# Antibody replacements against bacterial dihydroorotate dehydrogenase

The target, bacterial dihydroorotate dehydrogenase: MTDERTKMNATIYKIVPALLWQEARRAGQFAGAPIDLADGFIHFSTHDQVAETAARHFEGQTDLLLVAVDADALGDKLVYEPSRGGALFPHLYAPLTLDAVRWEKPLPLGADGKHIFPELAP

The starting antibody Fv: VH: EVQLVQSGAEVKKPGESLKISCKASGYSFTSYLIGWVRQMPGKGLEWMGIIIPRLSIIRYSPSFQGQVTISADKSISTAYLQWSSLKASDTAMYYCARTTHEDKDYDYWGQGTLVTVSS VL: DIQMTQSPSSLSASVGDRVTITCQASQDISKFLNWYQQKPGKAPKLLIYDASKLQTGVPSRFSGSGSGTDFTLTISSLQPEDIATYYCQQSVGLYSATFGQGTKVEIK

Modelled complex:
Amino acid sequence: MTDERTKMNATIYKIVPALLWQEARRAGQFAGAPIDLADGFIHFSTHDQVAETAARHFEGQTDLLLVAVDADALGDKLVYEPSRGGALFPHLYAPLTLDAVRWEKPLPLGADGKHIFPELAP
Amino acid sequence: EVQLVQSGAEVKKPGESLKISCKASGYSFTSYLIGWVRQMPGKGLEWMGIIIPRLSIIRYSPSFQGQVTISADKSISTAYLQWSSLKASDTAMYYCARTTHEDKDYDYWGQGTLVTVSS
Amino acid sequence: DIQMTQSPSSLSASVGDRVTITCQASQDISKFLNWYQQKPGKAPKLLIYDASKLQTGVPSRFSGSGSGTDFTLTISSLQPEDIATYYCQQSVGLYSATFGQGTKVEIK
């Protein structure tokens, strides 16, 4: 069965401190979090990767946003590169322009120490 | 299988140039990164630098900046480490190793290239 | 830069002994700490990543623990083939890998 939204809509996700994202909104683009700048590309996660990203990289952190991004809007500077186990992660070798952003939502820390995710699109 | 095969041992004199190689097979060369690690005789491992072959992005440890040149030839899946003028203190084992953008551990290593620099 | 200090620098133990090696980072590195085994005359081999996860093919007698600044590699029952030098390595950033000085493990 083909879902037309799946064909036209490839969403990827960035977890970012709210203050850093506020700076991006003022600048008109997001150049990257400190790790993105250090590594030379913006790290993203797919819907099935982002919970692990939160657990591995953002454990215990508050004041985070989850930013949903239209992957198709990013062009050929978005590449998928393998991890240790072969799974492909989206990496953007350019600043993220804000017109590619689909939505921004709070990513609160739950009582069990895990972040609480909104509904995620594939 | 993933393999990194390095060029053979070298015996050189101070002042000579040298370029050693690390040929990758069993995976998509441009999808992964190659780092270089020095091990001086009887000593530990020292990270020298890394290349992202797809973009030709190269970064060096501060201790090795200006001391060596890291490069790659994507068409033959090969990374290189080279010196324009060897010193006796460059005598060491040199390893290449593969890492990923996300995990940053080095999961596959070459067999090493022994470089001996002596008069 | 993040410095990694291992202890002990060497140790000698009997087959079957429990062996513990420690690694201390100069600053909080969360769980971004890897362990490598280098047998005599061989290239290093990844044993443990993310402080505690075993690499594929690594025997279950190896385990890792810790987070923040203090990390431990444990061999629950030392075997003759475990003669090696063990290195920790921080993996916080792509361009800043730092290894500990190593711990040489021998059988007495």
């Amino acid at each position: 069965m083909t879902d037309e939204r799946t064909k036209m809509n490839a969403t990827i996700y960035k977890i970012v401190p709210a203050l850093l994202w506020q700076e991006a909104r003022r600048a008109g683009q997001f150049a990257g979090a400190p790790i993105d700048l250090a590594d030379g590309f913006i790290h993203f996660s797919t819907h099935d990767q982002v919970a692990e990203t939160a657990a591995r990289h953002f454990e215990g952190q508050t004041d985070l946003l989850l930013v949903a991004v239209d992957a198709d809007a990013l062009g050929d500077k978005l590449v998928y590169e393998p991890s240790r186990g072969g799974a492909l992660f989206p990496h953007l070798y350019a600043p993220l322009t804000l017109d590619a952003v689909r939505w921004e939502k709070p990513l609160p820390l739950g009582a069990d120490g895990k972040h609480i995710f909104p509904e995620l699109a594939p | 299988e993933v393999q990194l095969v390095q060029s053979g041992a070298e015996v050189k004199k101070p002042g000579e140039s040298l370029k050693i190689s690390c040929k990758a097979s069993g995976y998509s060369f441009t999808s992964y990164l190659i780092g270089w690690v020095r091990q001086m005789p009887g000593k530990g491992l020292e990270w020298m630098g890394i290349i992202i072959p797809r973009l030709s992005i190269i970064r060096y440890s501060p201790s090795f900046q200006g001391q060596v040149t890291i490069s790659a030839d994507k068409s033959i899946s090969t990374a290189y480490l080279q010196w324009s003028s060897l010193k006796a203190s460059d005598t060491a084992m040199y390893y290449c190793a593969r890492t990923t953008h996300e995990d940053k551990d080095y999961d596959y290593w070459g067999q090493g290239t022994l470089v001996t620099v002596s008069s | 830069d993040i410095q990694m200090t291992q202890s002990p620098s060497s140790l000698s133990a009997s087959v079957g002994d429990r062996v513990t090696i420690t690694c201390q980072a100069s600053q909080d590195i969360s769980k971004f700490l890897n362990w490598y085994q280098q047998k005599p005359g061989k290239a290093p081999k990844l044993l443990i990543y993310d402080a505690s996860k075993l690499q594929t093919g690594v025997p279950s007698r190896f385990s890792g623990s810790g987070s923040g600044t203090d990390f431990t590699l444990t061999i629950s029952s030392l075997q003759p083939e475990d003669i090696a030098t063990y290195y920790c390595q921080q993996s916080v950033g792509l361009y800043s890998a730092t290894f500990g000085q190593g711990t040489k493990v021998e059988i007495k």

The target's site includes helix residues I35, A38, D39, R56 and H57, strand residues V79, E81, P82, S83, F89 and H91, and loop residues F41, H43, R84 and Y93. Antibody residues are marked heavy or light and numbered sequentially along each chain; unmarked residues are the target's.

All structures and binding effects here are computed, and none is measured. Each variant is compared with the current lead, initially the starting antibody.

## Heavy E102V + light L94M

Heavy E102, in CDR-H3, hydrogen-bonds to H43 and H91, while light L94, in CDR-L3, contacts D39. Assume both are replaced: is binding predicted to drop?

Yes, sharply. No reliable bound structure emerges. Valine cannot hydrogen-bond to the histidines, a plausible cause, though the methionine may contribute.

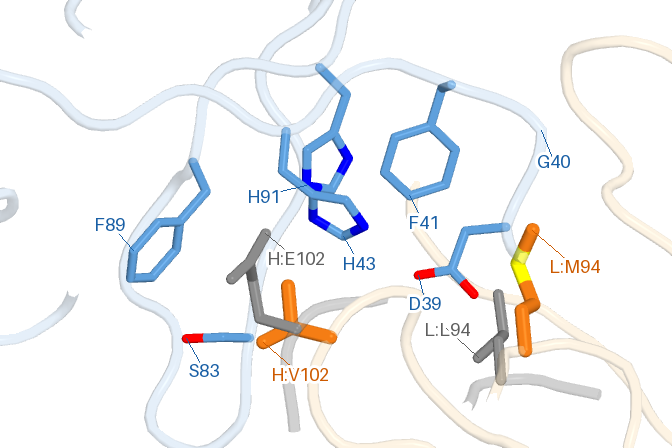
Heavy E102V + light L94M near D39, H43 and H91, with old side chains gray, new ones orange and target residues blue. Only one of the repeated predictions is pictured each time, with dashes for its possible hydrogen bonds; only those that persist from model to model count as bonds in the text.

## Heavy T100D + light G93Y

Heavy T100 rests on S83, and light G93 only grazes I35 and D39. What do these replacements do to binding?

They strengthen predicted binding, and this variant becomes the current lead. The aspartate stays on S83, the tyrosine covers I35 and A38, and light D50 gains a salt bridge to R84. Added nonpolar contact and acid near an arginine could each help.

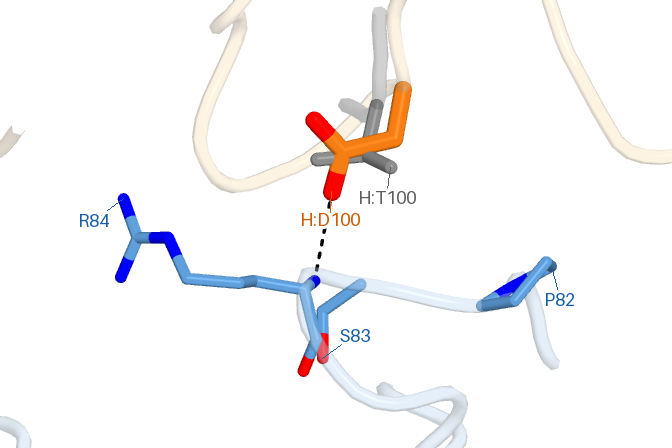
Heavy T100D beside P82, S83 and R84.

## Light F32Q + D50E

Light F32 lies against R56 and H57, and light D50 pairs with R56 and R84. Could replacing them cost some grip?

No, the predicted grip stays about the same, and the lead is unchanged. Glutamine only brushes H57 and glutamate bridges R56 alone. New heavy-chain packing on R84 and H91 may compensate.

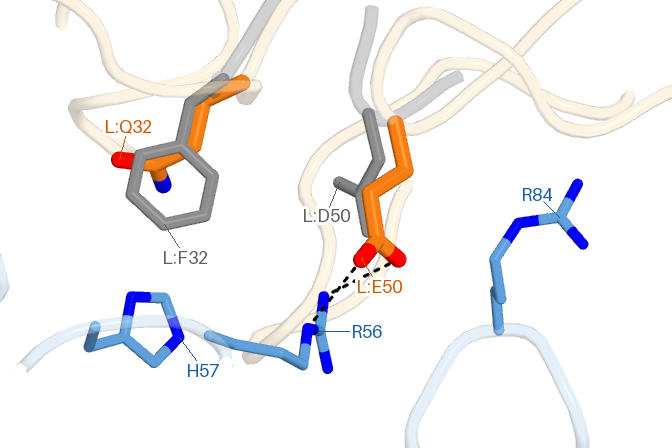
Light F32Q + D50E near R56, H57 and R84.

## Light F32R + L94R

Light F32 touches R56 and H57, and the backbone of light L94 hydrogen-bonds to D39. With arginine at both, is binding predicted to fall?

Yes, steeply, leaving no dependable model of the complex. Repulsion from R56 or crowding near D39 could be responsible.

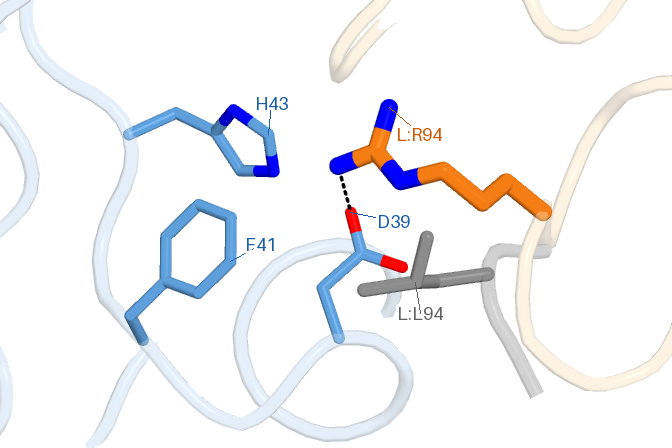
Light L94R near D39, F41 and H43.

## Heavy E102N + D105V

Heavy E102 bonds to H43 and H91, and heavy D105 forms a salt bridge with R84. What happens to binding without these acids?

Predicted binding holds steady, so the lead stays. Asparagine keeps the H91 bond, and valine packs on R84, which loses its salt bridges. A polar group at heavy 102 seems to matter more than charge.

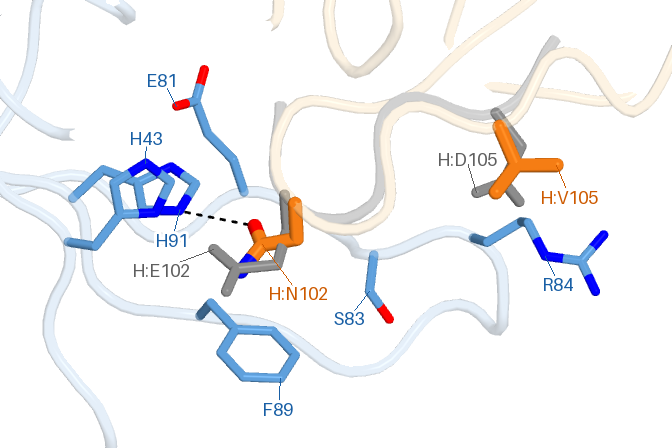
Heavy E102N + D105V near H43, R84 and H91.

## Heavy D100I + light D50E

Heavy D100 sits on S83, while light D50 bridges R56 and R84. Could this pair of replacements loosen the hold?

Yes, the modelled hold loosens greatly. Isoleucine still touches S83, glutamate bridges only R56, and light F32 loses R56. Light D50E appeared earlier in a neutral variant, so suspicion falls on the nonpolar isoleucine in a polar setting.

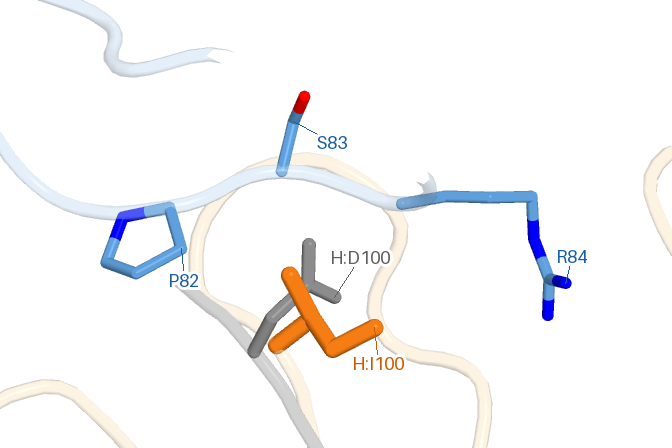
Heavy D100I beside P82, S83 and R84.

## Heavy D105P + light Y93F

Heavy D105 pairs with R84, and light Y93 covers I35 and A38. Assume proline and phenylalanine take over: is binding predicted to drop?

Yes, it is. Phenylalanine keeps both contacts and proline touches R84, but heavy D103 loses its salt bridge and backbone hydrogen bond to R84. Since valine was tolerated at heavy 105, proline's rigidity may matter more than the lost charge.

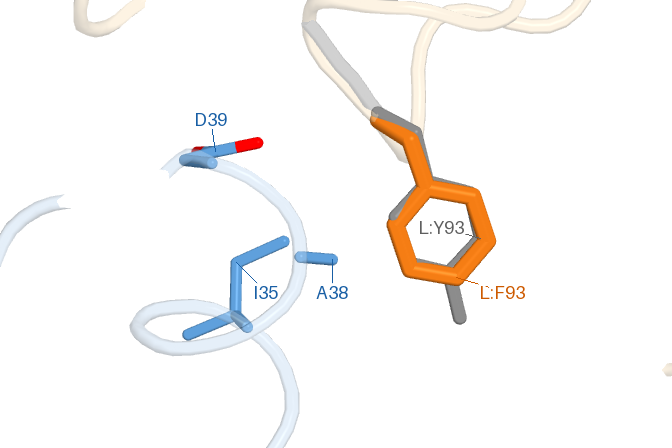
Light Y93F beside I35, A38 and D39.

## Heavy Y32Q + D105P

Heavy Y32, in CDR-H1, packs against P82, and heavy D105 bridges R84. What does replacing both do?

It greatly weakens predicted binding. Glutamine hydrogen-bonds to the P82 backbone and proline touches R84, whose backbone bond with heavy D103 again disappears. Losing the aromatic ring against P82 probably adds to the proline's cost.

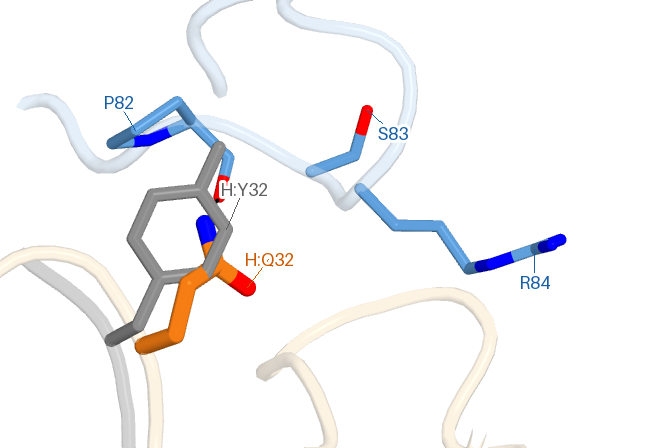
Heavy Y32Q near P82, S83 and R84.

## Heavy Y32N + D103E

Heavy Y32 contacts P82, while heavy D103 bridges R56 and R84 and bonds to the R84 backbone. Could these replacements cost some grip?

Yes, the predicted loss is large. Asparagine hardly reaches P82, and glutamate keeps the R56 bridge but merely packs on R84. The missing ring is again a suspect, though the longer acid may also fit poorly.

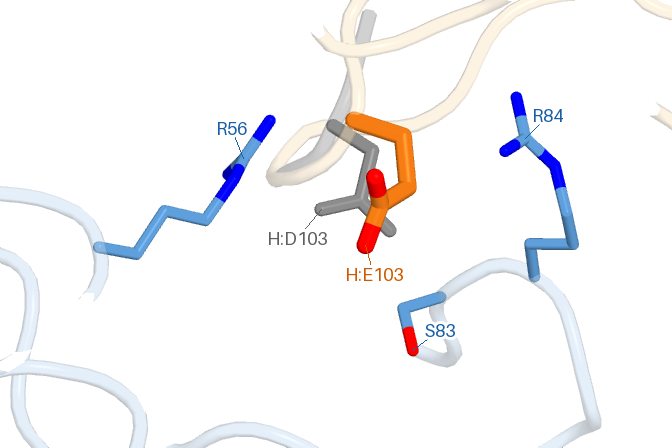
Heavy D103E near R56, S83 and R84.

## Heavy I52N + H101T

Heavy I52, in CDR-H2, has no stable target contact, while heavy H101 touches F41 and bonds to E81. If both are replaced, is binding predicted to drop?

No, it is predicted to rise, making this the current lead. Threonine packs on F41 and E81 and hydrogen-bonds to H91, perhaps fitting better for being smaller. The asparagine makes no steady contact but could help indirectly.

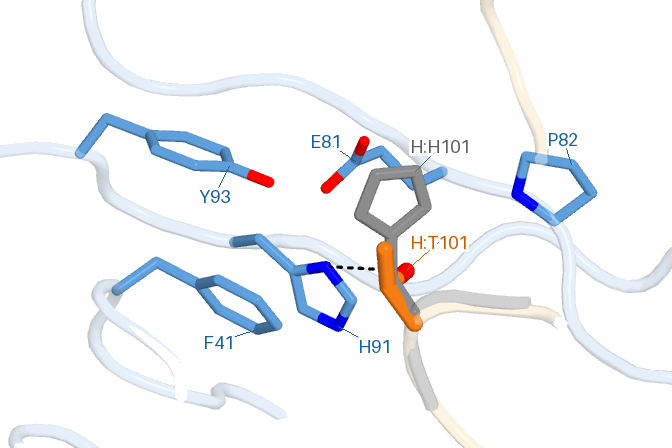
Heavy H101T among F41, E81 and H91.

## Heavy D107P + light V92E

Heavy D107 only skims R84, as light V92 does I35. What do these replacements do to binding?

Nothing notable is predicted, and the lead stands. Both new residues remain at the fringe, which probably explains the tolerance.

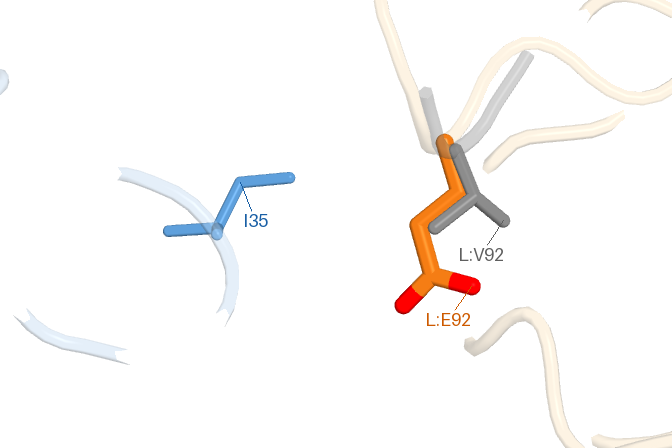
Light V92E near I35.

## Heavy D103Y + D105E

Heavy D103 bridges R56 and R84, and heavy D105 bridges R84. Could changing both weaken the grip?

No, the computed grip is much as before, and the lead stays. Tyrosine packs on both arginines and hydrogen-bonds to E52 and, through its backbone, S83, while glutamate keeps the R84 bridge. These new contacts apparently offset the lost charge pairs.

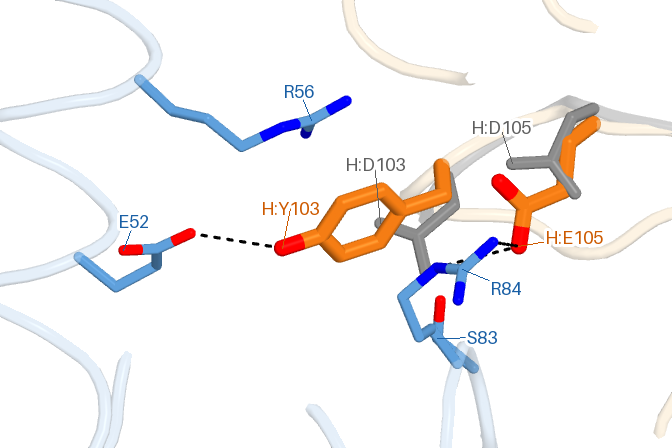
Heavy D103Y + D105E near E52, R56, S83 and R84.

## Heavy T101N + light Y49E

Heavy T101 touches F41 and E81 and bonds to H91, while framework residue light Y49 lies against R84. Assume both change: is binding predicted to drop?

Yes, it declines. Asparagine bonds to E81 instead of H91, and glutamate gains a salt bridge to R84 as heavy D103 loses one. The shifted hydrogen bond or the lost aromatic packing could be the cause.

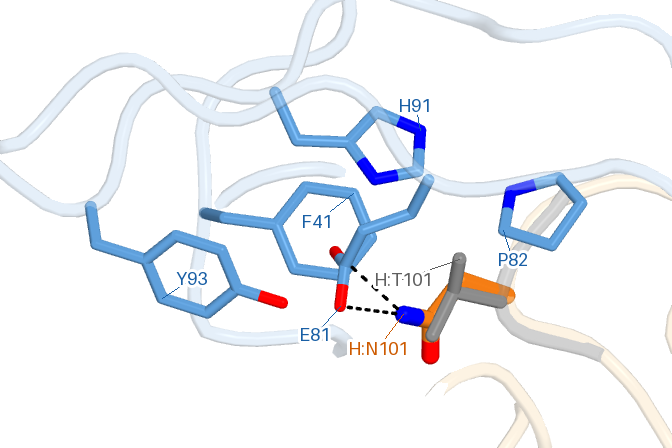
Heavy T101N among F41, E81 and H91.

## Heavy T99I + light Y95W

Heavy T99 has no lasting target contact, and light Y95 rests on D39. What do the larger side chains do?

They strengthen predicted binding, giving a new current lead. Tryptophan packs on D39 and hydrogen-bonds to its backbone, and light L94 now reaches F41. That edge may fit more snugly, although the isoleucine, still without steady contact, could help by shaping CDR-H3.

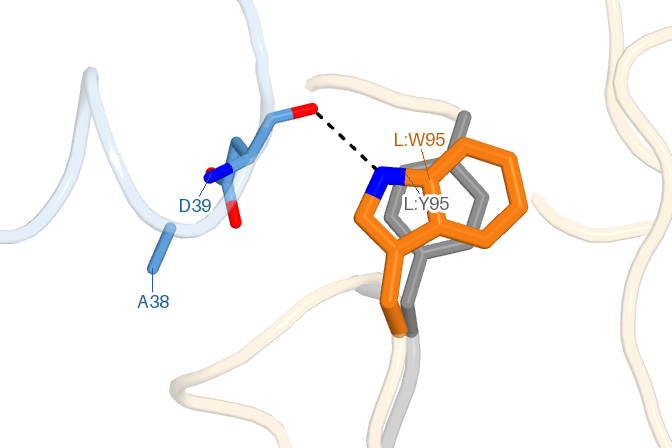
Light Y95W beside A38 and D39.

## Heavy L55I + E102M

Heavy L55 touches the target's Y93, and heavy E102 bonds to H43 and H91. Could replacing them loosen the hold?

Yes, the predicted hold is far weaker. Isoleucine keeps its contact, and methionine packs on S83 and F89 but bonds to neither histidine. Together with the valine and asparagine variants, this suggests heavy 102 needs a hydrogen-bonding side chain.

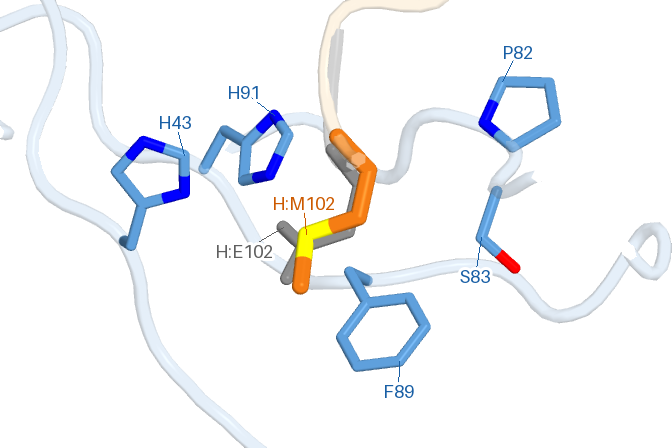
Heavy E102M near H43, S83, F89 and H91.

## Light Y49E + V92N

Light Y49 packs against R84, and light V92 grazes I35 and D39. With both replaced, is binding predicted to fall?

Yes, it falls. Glutamate scarcely meets R56 or R84, asparagine only brushes I35, and light D50 loses its R84 bridge. Both variants carrying light Y49E lose ground, suggesting the ring serves R84 better than another acid.

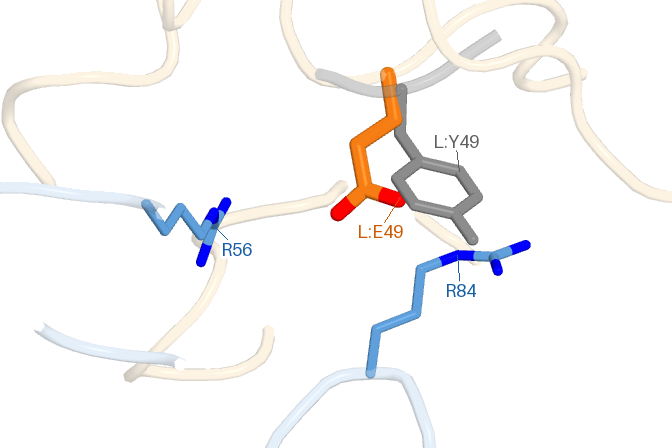
Light Y49E near R56 and R84.

## What does this target want from a binder?

The best design overall carries heavy I52N + T99I + T100D + H101T and light G93Y + Y95W. It is predicted to bind far better than the start, with a confidently modelled interface.

Its sequence: VH: EVQLVQSGAEVKKPGESLKISCKASGYSFTSYLIGWVRQMPGKGLEWMGIINPRLSIIRYSPSFQGQVTISADKSISTAYLQWSSLKASDTAMYYCARIDTEDKDYDYWGQGTLVTVSS VL: DIQMTQSPSSLSASVGDRVTITCQASQDISKFLNWYQQKPGKAPKLLIYDASKLQTGVPSRFSGSGSGTDFTLTISSLQPEDIATYYCQQSVYLWSATFGQGTKVEIK

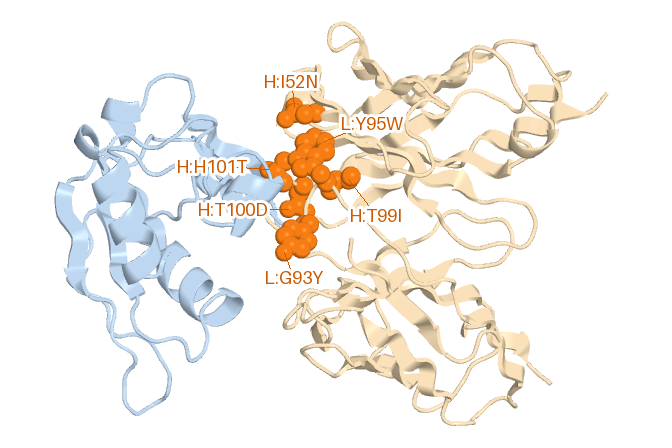
The final complex, with the target pale blue, the binder pale orange and side chains that differ from the start as orange spheres.

Replacements came in pairs, so individual preferences are inferred. The predictions favor a polar CDR-H3 at the center: aspartate at heavy 100 against S83, threonine at heavy 101 by F41, E81 and H91, and a hydrogen-bonding glutamate or asparagine at heavy 102 for H91. Heavy D103, heavy D105 and light D50 pair with the R56 and R84 patch, though individual salt bridges appear replaceable. Heavy R54 and heavy K104 pair with E81 and D39, but go untested.

Around this center, the predictions favor aromatic rings: heavy Y32 on P82, light Y49 on R84, light Y93 on I35 and A38, and light W95 on D39.

They disfavor nonpolar residues at heavy 100 or 102, amides at heavy 32, proline at heavy 105, glutamate at light 49, and arginines together at light 32 and 94.